Student: The target is a hemerythrin from Gammaproteobacteria, and the site of interest is a mostly helical surface with a short stretch of loop. The binder is a nanobody of 121 residues, and each chain is numbered sequentially, without an antibody scheme.

The target sequence is: MPGSAEKKPLLLLGYDPIDEDHRDFMAIIEDIMGVDNVGFATMFEALLSHTEAHFERENKLMEASGYPAMGEHRGEHARVMGEFKQFHQRVKRGLIPFGRAFVAERLLPWFELHITTMDAALAAHLRASHH

The starting binder is: DVQLVESGGGLVQPGGSLRLSCAASGFTSRIGMMGWFRQAPGKEREFIGSIRVSRGMTFYAVSEKGRFTISRDNSKNTLYLQMNSLRPEDTAVYYCAAFVKALFTTIVLYWGQGTLVTVSS

The two are predicted to dock like this:
Amino acid sequence: MPGSAEKKPLLLLGYDPIDEDHRDFMAIIEDIMGVDNVGFATMFEALLSHTEAHFERENKLMEASGYPAMGEHRGEHARVMGEFKQFHQRVKRGLIPFGRAFVAERLLPWFELHITTMDAALAAHLRASHH
Amino acid sequence: DVQLVESGGGLVQPGGSLRLSCAASGFTSRIGMMGWFRQAPGKEREFIGSIRVSRGMTFYAVSEKGRFTISRDNSKNTLYLQMNSLRPEDTAVYYCAAFVKALFTTIVLYWGQGTLVTVSS
Repeated sequence: MPGSAEKKPLLLLGYDPIDEDHRDFMAIIEDIMGVDNVGFATMFEALLSHTEAHFERENKLMEASGYPAMGEHRGEHARVMGEFKQFHQRVKRGLIPFGRAFVAERLLPWFELHITTMDAALAAHLRASHH
Repeated sequence: DVQLVESGGGLVQPGGSLRLSCAASGFTSRIGMMGWFRQAPGKEREFIGSIRVSRGMTFYAVSEKGRFTISRDNSKNTLYLQMNSLRPEDTAVYYCAAFVKALFTTIVLYWGQGTLVTVSS
């Protein structure tokens, strides 16, 4: 009998490179929710780096495929990275509860909306253009 | 408990290459993620990159992309850092880190003791 709480299923978009990045993002999110305060800042930095790399991969896919809404999508990535980096500064100063709140209350809800809206549209475009 | 031992550091000339190793022992089946960090004299510790054990996905700090490669030998529980085109600015103590699943879903960070890399002519 499973002993863990049920988790919201990750929406798969049908485009493997993006779906794999999303699975990895969620796995890091699960890990950071369970990391103790000693390790939190280090894992927060790893999550930031993963997110930055994921956004760069999506940006390249959008460029290569001629995605019409590329400007709006990139803009949202840049806004989130700016916010992420601001919270990283607070975490580096030892404000761990603030960083935990950012992940749980800002980043994760944003990600769930982002995959069902902007990333879903991108994935559909990529499938249609055979990229 | 997990123990991490870095090796492969040393003196290398600018433009050279070096491969660092981090051997993990103990309860290694519970390691979920490993990473490399470095700390130069008088500077804050700097993230280099990490790898998730289950899928082998690697992530790099943007500034390090292209010169450094992280890989892992699952059969030996050993993490590697291949460093190419080394510069004097890469001189630092290099640390291995592991995130290990402990009791009650708690994840604990373990550090190695570090290995010194000196890039100098």

How should I read each round?

Tutor: Each compares a single change with the parent sequence, the best design so far. All structures and shifts in binding here are computed predictions, not observations.

Student: Would the binder bind better or worse after p.Phe99Ile, in CDR3?

Tutor: Worse, according to the prediction. An aromatic ring gives way to a smaller branched side chain, but neither the starting binder nor this variant can be placed reliably on the target, so contacts cannot explain the loss. Phe99 stays.

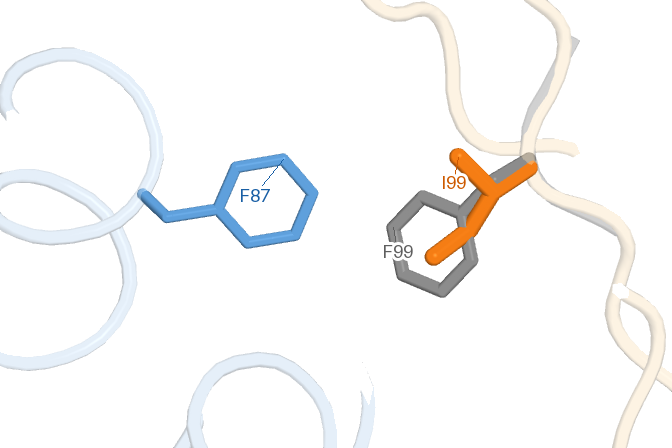
The p.Phe99Ile change near target Phe87, with the old binder laid onto the new pose, the old side chain gray, the new one orange and the target's residue blue. The close-ups each come from a single predicted structure, whose polar contacts are dashed; the text follows the consensus of the predictions, so the two can differ.

Student: Could p.Thr106Ser, also in CDR3, cost the binder some of its grip?

Tutor: Yes, the predicted grip loosens. Serine keeps threonine's hydroxyl and lacks its methyl group. With the docking uncertain both before and after, the reason is unclear, and Thr106 stays.

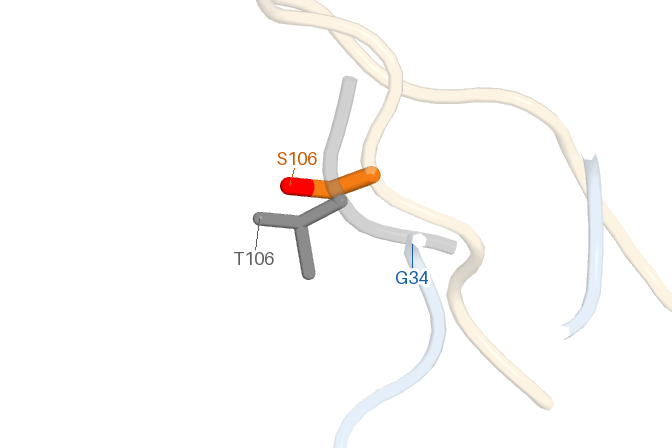
The p.Thr106Ser change, shown with target Gly34.

Student: Does p.Arg55Asp, in CDR2, gain or lose affinity compared with the parent sequence?

Tutor: It is predicted to lose affinity. A long positive side chain becomes a short negative one, but again there is no dependable complex to interpret. The starting binder remains the parent sequence.

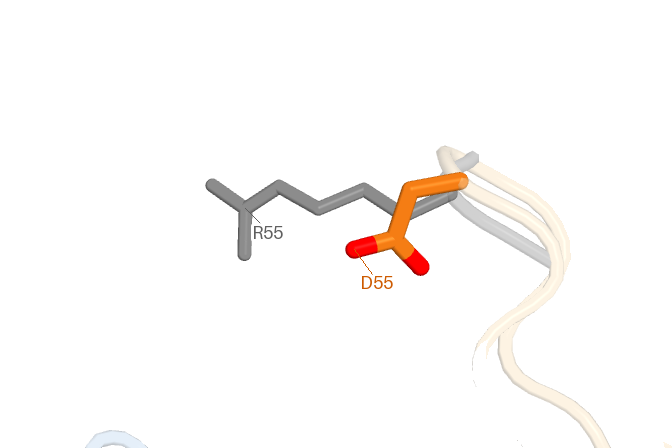
The p.Arg55Asp change, with the old binder laid onto the new pose and no target residue close enough to draw.

Student: If I drop p.Gly32Arg, in CDR1, from the panel, do I miss a better binder?

Tutor: Yes, keep it; it is predicted to bind far better. The binder now takes a well-defined position, with its Arg32 forming a salt bridge to target Asp31. Glycine has no side chain to offer, so the gain may come from filling that space or steadying the loop, and need not depend on charge. This variant becomes the parent sequence.

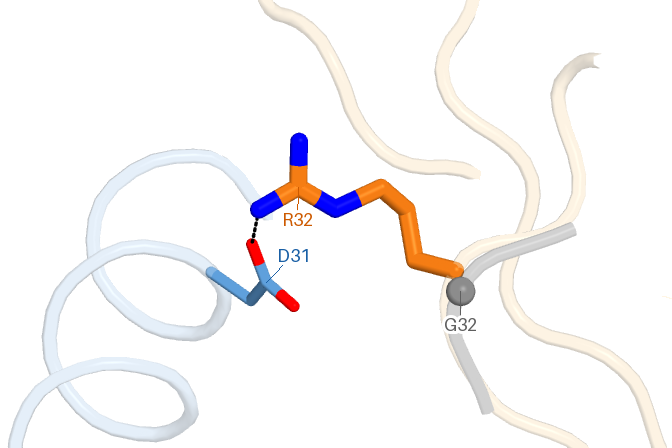
The p.Gly32Arg change, shown with target Asp31.

Student: Would p.Phe99Tyr, in CDR3, hurt the binder's grip?

Tutor: Yes, it is expected to weaken binding greatly. In the parent sequence, Phe99 nestles against target Val35, Gly39, Thr42 and Met43, whereas the tyrosine variant has no reliable placement. That largely nonpolar patch probably has neither room nor a good partner for an added hydroxyl. Since isoleucine also fares worse, the position seems to suit phenylalanine's particular shape, and Phe99 stays.

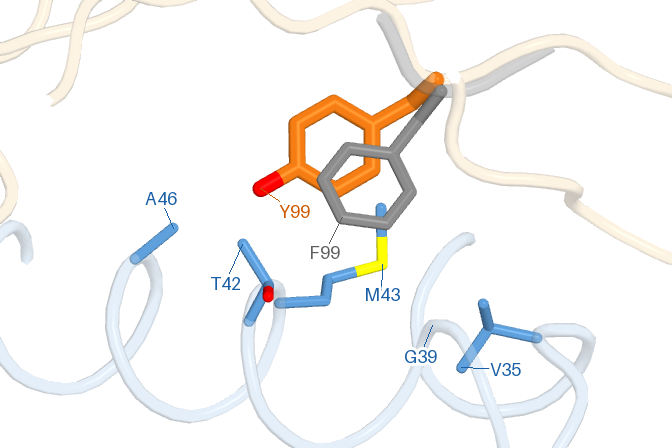
The p.Phe99Tyr change among target Val35, Gly39, Thr42, Met43 and Ala46.

Student: Does p.Arg52Ile, in CDR2, enhance binding?

Tutor: Yes, it greatly enhances predicted binding. The binder's Arg52 rests on target Ala27 and forms a salt bridge with Asp31. Ile52 gives up that bridge and lies against target Asp24, Ala27 and Ile28. New packing appears elsewhere too: binder Arg32 on target Asp31, binder Arg55 on target Arg23, and binder Phe59 on target Ile28. A compact hydrophobic side chain seems to let the surfaces settle closer together. The change is carried forward.

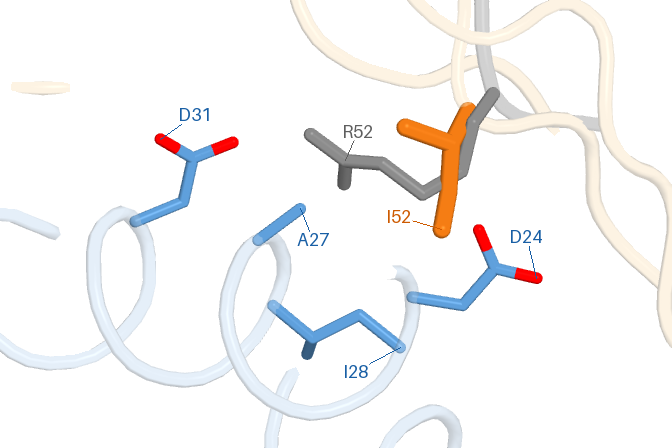
The p.Arg52Ile change beside target Asp24, Ala27, Ile28 and Asp31.

Student: Would binding be better or worse after p.Leu109His, in CDR3?

Tutor: Far worse, the prediction says. The binder's Leu109 sits against target Gly39 and Thr42, and with histidine the docking becomes uncertain. A glycine leaves a shallow spot on a helix, which leucine plausibly covers better than a rigid, polar ring. Leu109 stays.

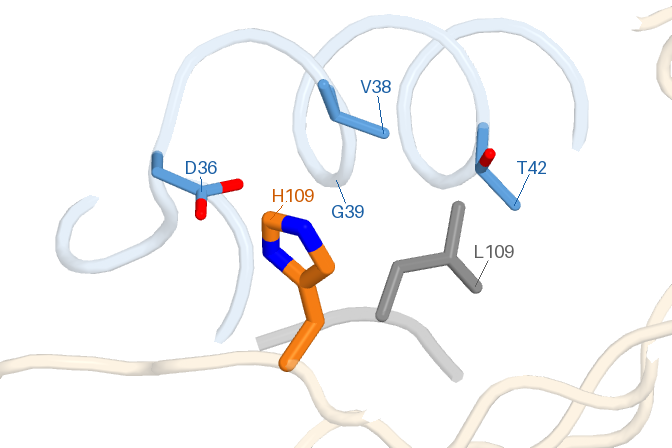
The p.Leu109His change, shown with target Asp36, Val38, Gly39 and Thr42.

Student: Could p.Val108Ser, next door in CDR3, cost the binder some grip?

Tutor: No, the modelled grip stays about as before. The binder's Val108 only grazes target Asp36, while serine makes a hydrogen bond to it, and binder Val62 gains contact with target Glu56. The new bond may simply replace bonds to water, leaving little net benefit. The parent sequence keeps Val108.

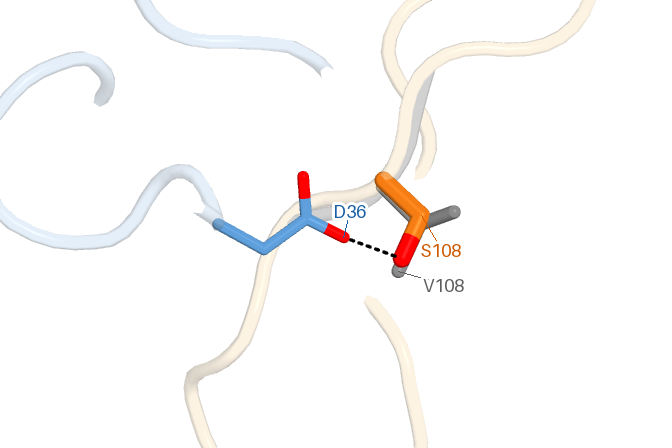
The p.Val108Ser change beside target Asp36.

Student: Does the p.Met57Ser variant, in CDR2, gain or lose affinity?

Tutor: It gains predicted affinity. The binder's Met57 leans on target Asp24, whereas Ser57 forms a hydrogen bond with it. A small hydroxyl-bearing side chain is probably a better neighbour for that carboxylate than a long, greasy one. Ser57 joins Arg32 and Ile52 in the parent sequence.

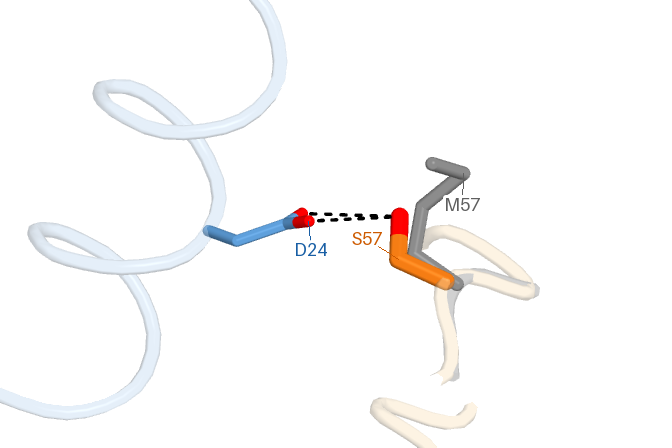
The p.Met57Ser change beside target Asp24.

Student: Suppose I leave p.Ile52Asn, in CDR2, off the panel. Would I miss a better binder?

Tutor: No, drop it; predicted binding declines. In the current parent sequence, Ile52 presses against target Asp24 and Ile28, while asparagine only brushes target Asp24 and Ala27. Binder Arg55 also loses its packing on target Asp24, although binder Met33 gains contact with target Met43. A polar amide seems a poor substitute for hydrocarbon next to target Ile28, so Ile52 stays.

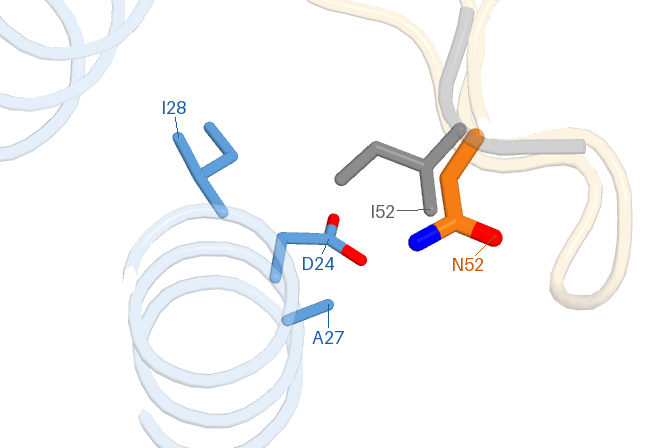
The p.Ile52Asn change, shown with target Asp24, Ala27 and Ile28.

Student: Would p.Ile107Val, in CDR3, hurt the binder's hold on the target?

Tutor: No, binding is expected to hold steady. The binder's Ile107 lies against target Asp31 and Val35, and its backbone hydrogen-bonds to the backbone of target Gly34 and Asp36. Valine preserves all of this and also rests on target Gly34. Both side chains are hydrophobic and branch near the backbone, which likely makes them interchangeable here. The parent sequence keeps Ile107.

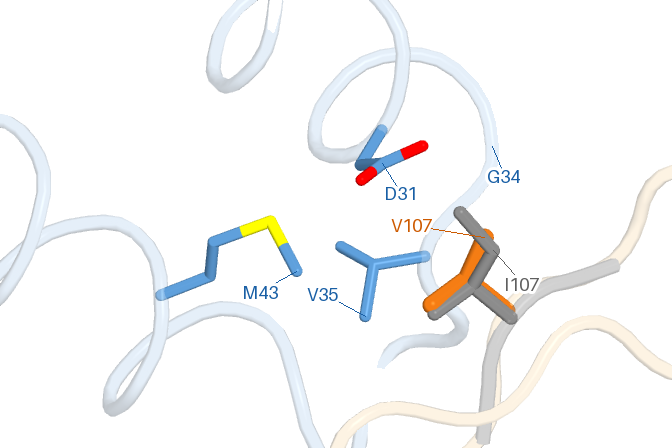
The p.Ile107Val change among target Asp31, Gly34, Val35 and Met43.

Student: Does p.Ile107Asn, at the same position, enhance binding?

Tutor: No, it sharply reduces predicted binding, and the binder no longer has a trustworthy position on the target. Asparagine has the same backbone groups to offer, so I infer that the pairing with the target's loop relies on a nonpolar side chain seated against target Val35. Ile107 stays.

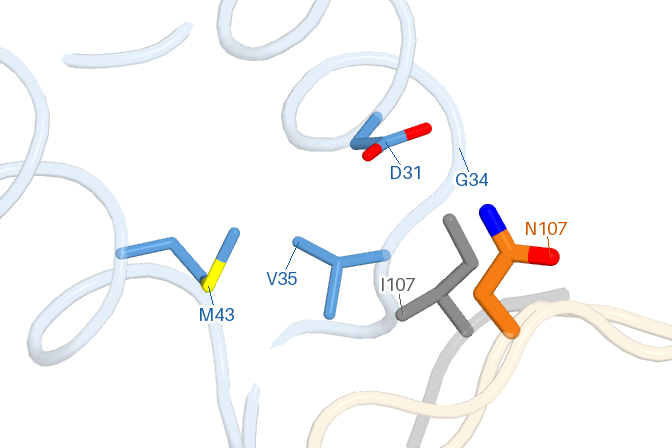
The p.Ile107Asn change among target Asp31, Gly34, Val35 and Met43.

Student: Would the binder bind better or worse after p.Thr105Leu, in CDR3?

Tutor: Neither, it is predicted to be similar. Threonine and leucine both make only glancing contact with target Gly34, so the extra hydrophobic surface apparently finds little to cover. The parent sequence is unchanged.

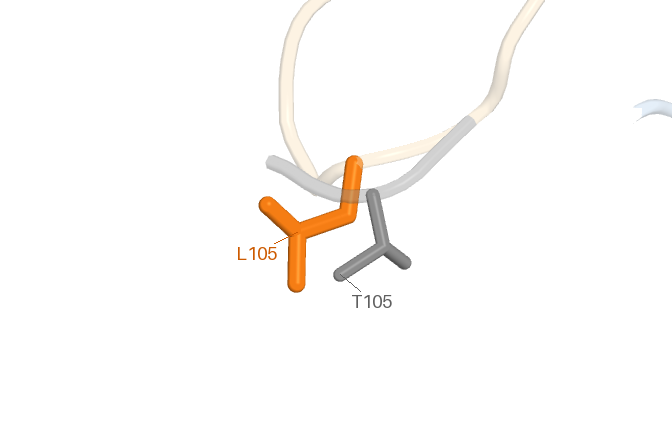
The p.Thr105Leu change, with no target residue close enough to draw.

Student: Could p.Val108Thr, in CDR3, loosen the binder's grip?

Tutor: No, the computed grip is much the same. Like valine, threonine just skims target Asp36. Together with the serine result, that suggests this position accepts small side chains whether polar or not. Val108 stays.

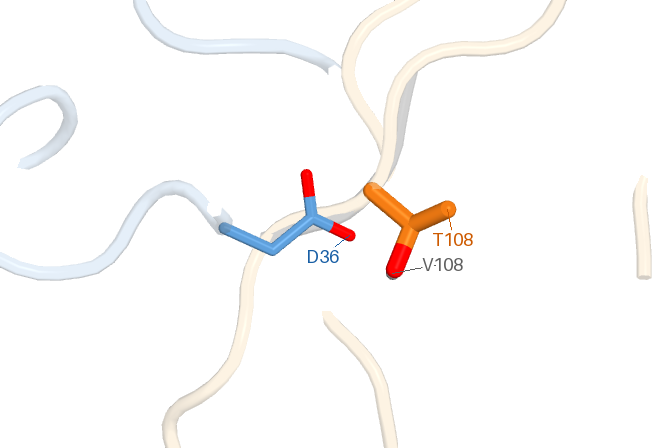
The p.Val108Thr change beside target Asp36.

Student: Does p.Met34Glu, in the binder's CDR1, gain or lose affinity?

Tutor: Neither; predicted affinity is conserved. Neither methionine nor glutamate keeps any consistent contact with the target, which probably explains why a new charge matters so little. That does not tell us how well the nanobody's own fold would tolerate it. The change is not carried forward.

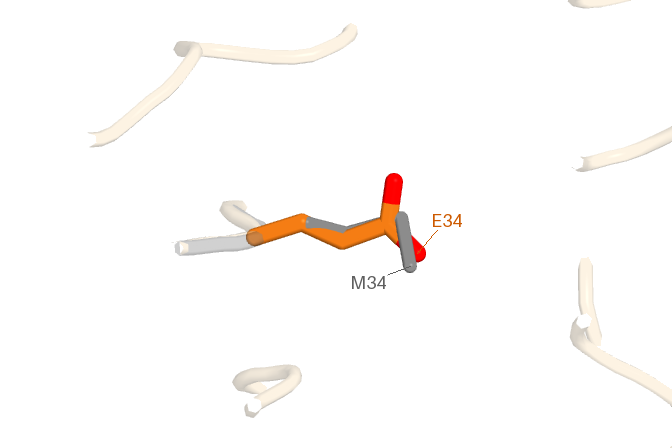
The p.Met34Glu change, with no target residue near enough to show.

Student: Would dropping p.Ile107His, in CDR3, mean missing a better binder?

Tutor: No, drop it; predicted binding falls steeply. Where the parent sequence has Ile107 tucked against target Asp31 and Val35, the histidine variant yields no dependable complex. Its ring is wider and more polar, and the result fits the idea that this spot needs a branched hydrocarbon. Ile107 stays.

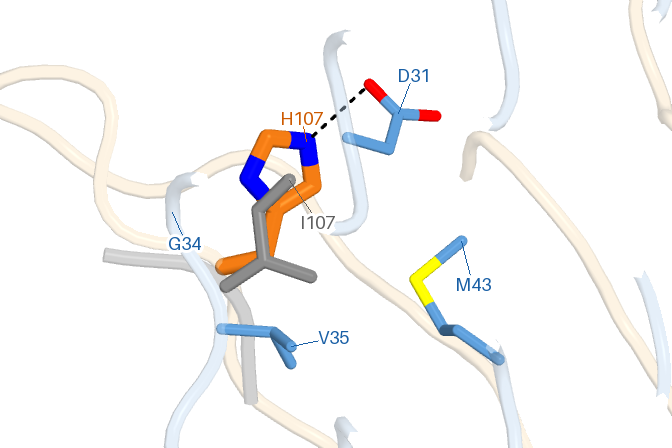
The p.Ile107His change among target Asp31, Gly34, Val35 and Met43.

Student: Would p.Arg32Leu, in CDR1, hurt the binder's grip?

Tutor: No, modelled binding holds steady. The binder's Arg32 both lies against target Asp31 and forms a salt bridge with it. Leucine keeps the packing without the bridge, and binder Met33 gains contact with target Ile28. The positive charge therefore looks dispensable in this parent sequence, though with no gain from leucine, Arg32 stays.

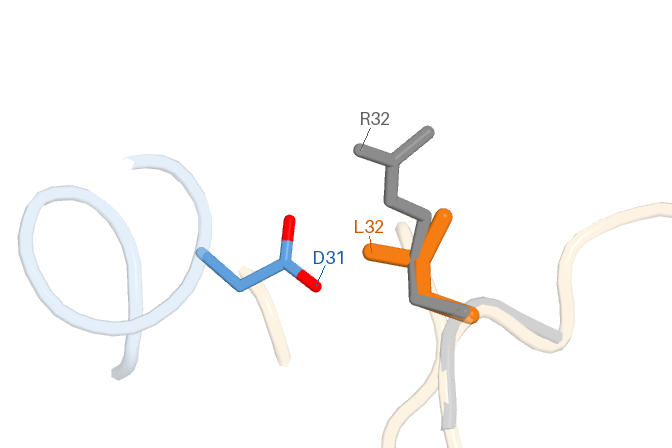
The p.Arg32Leu change beside target Asp31.

Student: Does p.Arg32Tyr, at that same position, enhance binding?

Tutor: No, it greatly reduces predicted binding. The binder cannot be placed with confidence, so nothing reliable replaces arginine's contacts with target Asp31. Arginine and leucine both have aliphatic portions that can adjust their shape, and a broad, rigid ring may not fit the same space. Arg32 stays.

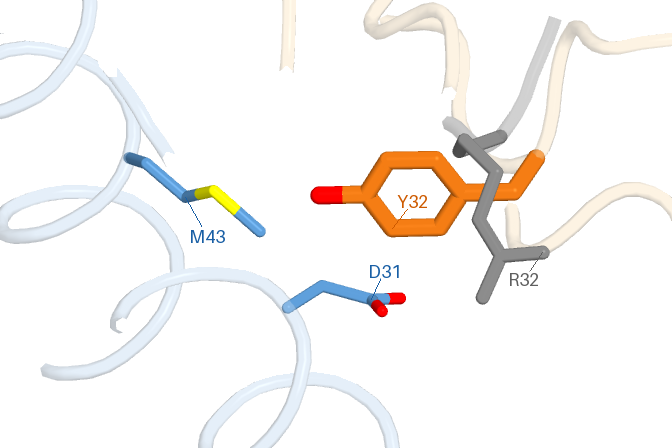
The p.Arg32Tyr change, shown with target Asp31 and Met43.

Student: Which design comes out best overall?

Tutor: The one carrying p.Gly32Arg, p.Arg52Ile and p.Met57Ser. It is predicted to bind far better than the start, with a confidently modelled interface.

Its sequence is: DVQLVESGGGLVQPGGSLRLSCAASGFTSRIRMMGWFRQAPGKEREFIGSIIVSRGSTFYAVSEKGRFTISRDNSKNTLYLQMNSLRPEDTAVYYCAAFVKALFTTIVLYWGQGTLVTVSS

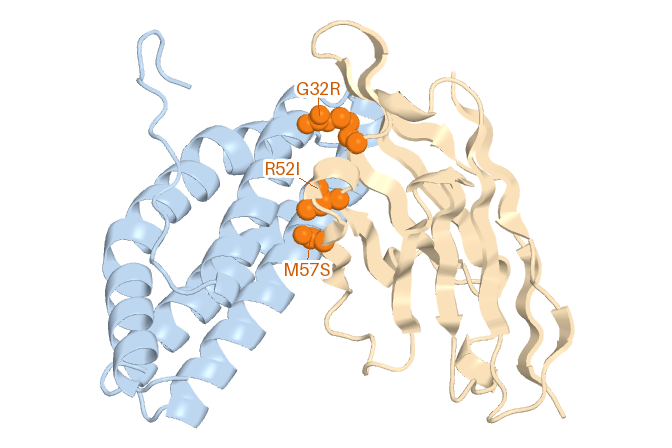
The whole final complex, with the target pale blue, the binder pale orange and the side chains that differ from the start as orange spheres.

Student: What does this target want from a binder, then?

Tutor: The predictions favor closely fitting hydrophobic side chains in CDR3. Binder Phe99 and Leu109 cover the patch around target Gly39 and Thr42, while isoleucine or valine at binder position 107 sits against target Val35 and pairs its backbone with the target's loop.

Along the target helix from Glu20 to Asp31, they favor arginine or leucine at binder position 32, a compact hydrophobic isoleucine at 52, and a small hydrogen-bonding serine at 57. Binder Arg55 forms salt bridges with target Glu20 and Asp24 despite the nearby positive charge of target Arg23, which may explain why aspartate fares worse there.

The binder's framework also makes contact, though no round tests it. Its Phe37 and Trp111 meet target Thr42, its Phe47 and Val62 lie along the target helix from Glu45 to Glu56, and its Glu44 pairs with target Lys92.

Binder positions 34, 105 and 108 appear indifferent to the changes tried. The predictions argue against glycine or tyrosine at binder position 32, arginine or asparagine at 52, aspartate at 55 and serine at 106. They also disfavor swapping Phe99 for isoleucine or tyrosine, and strongly disfavor polar side chains at 107 and 109.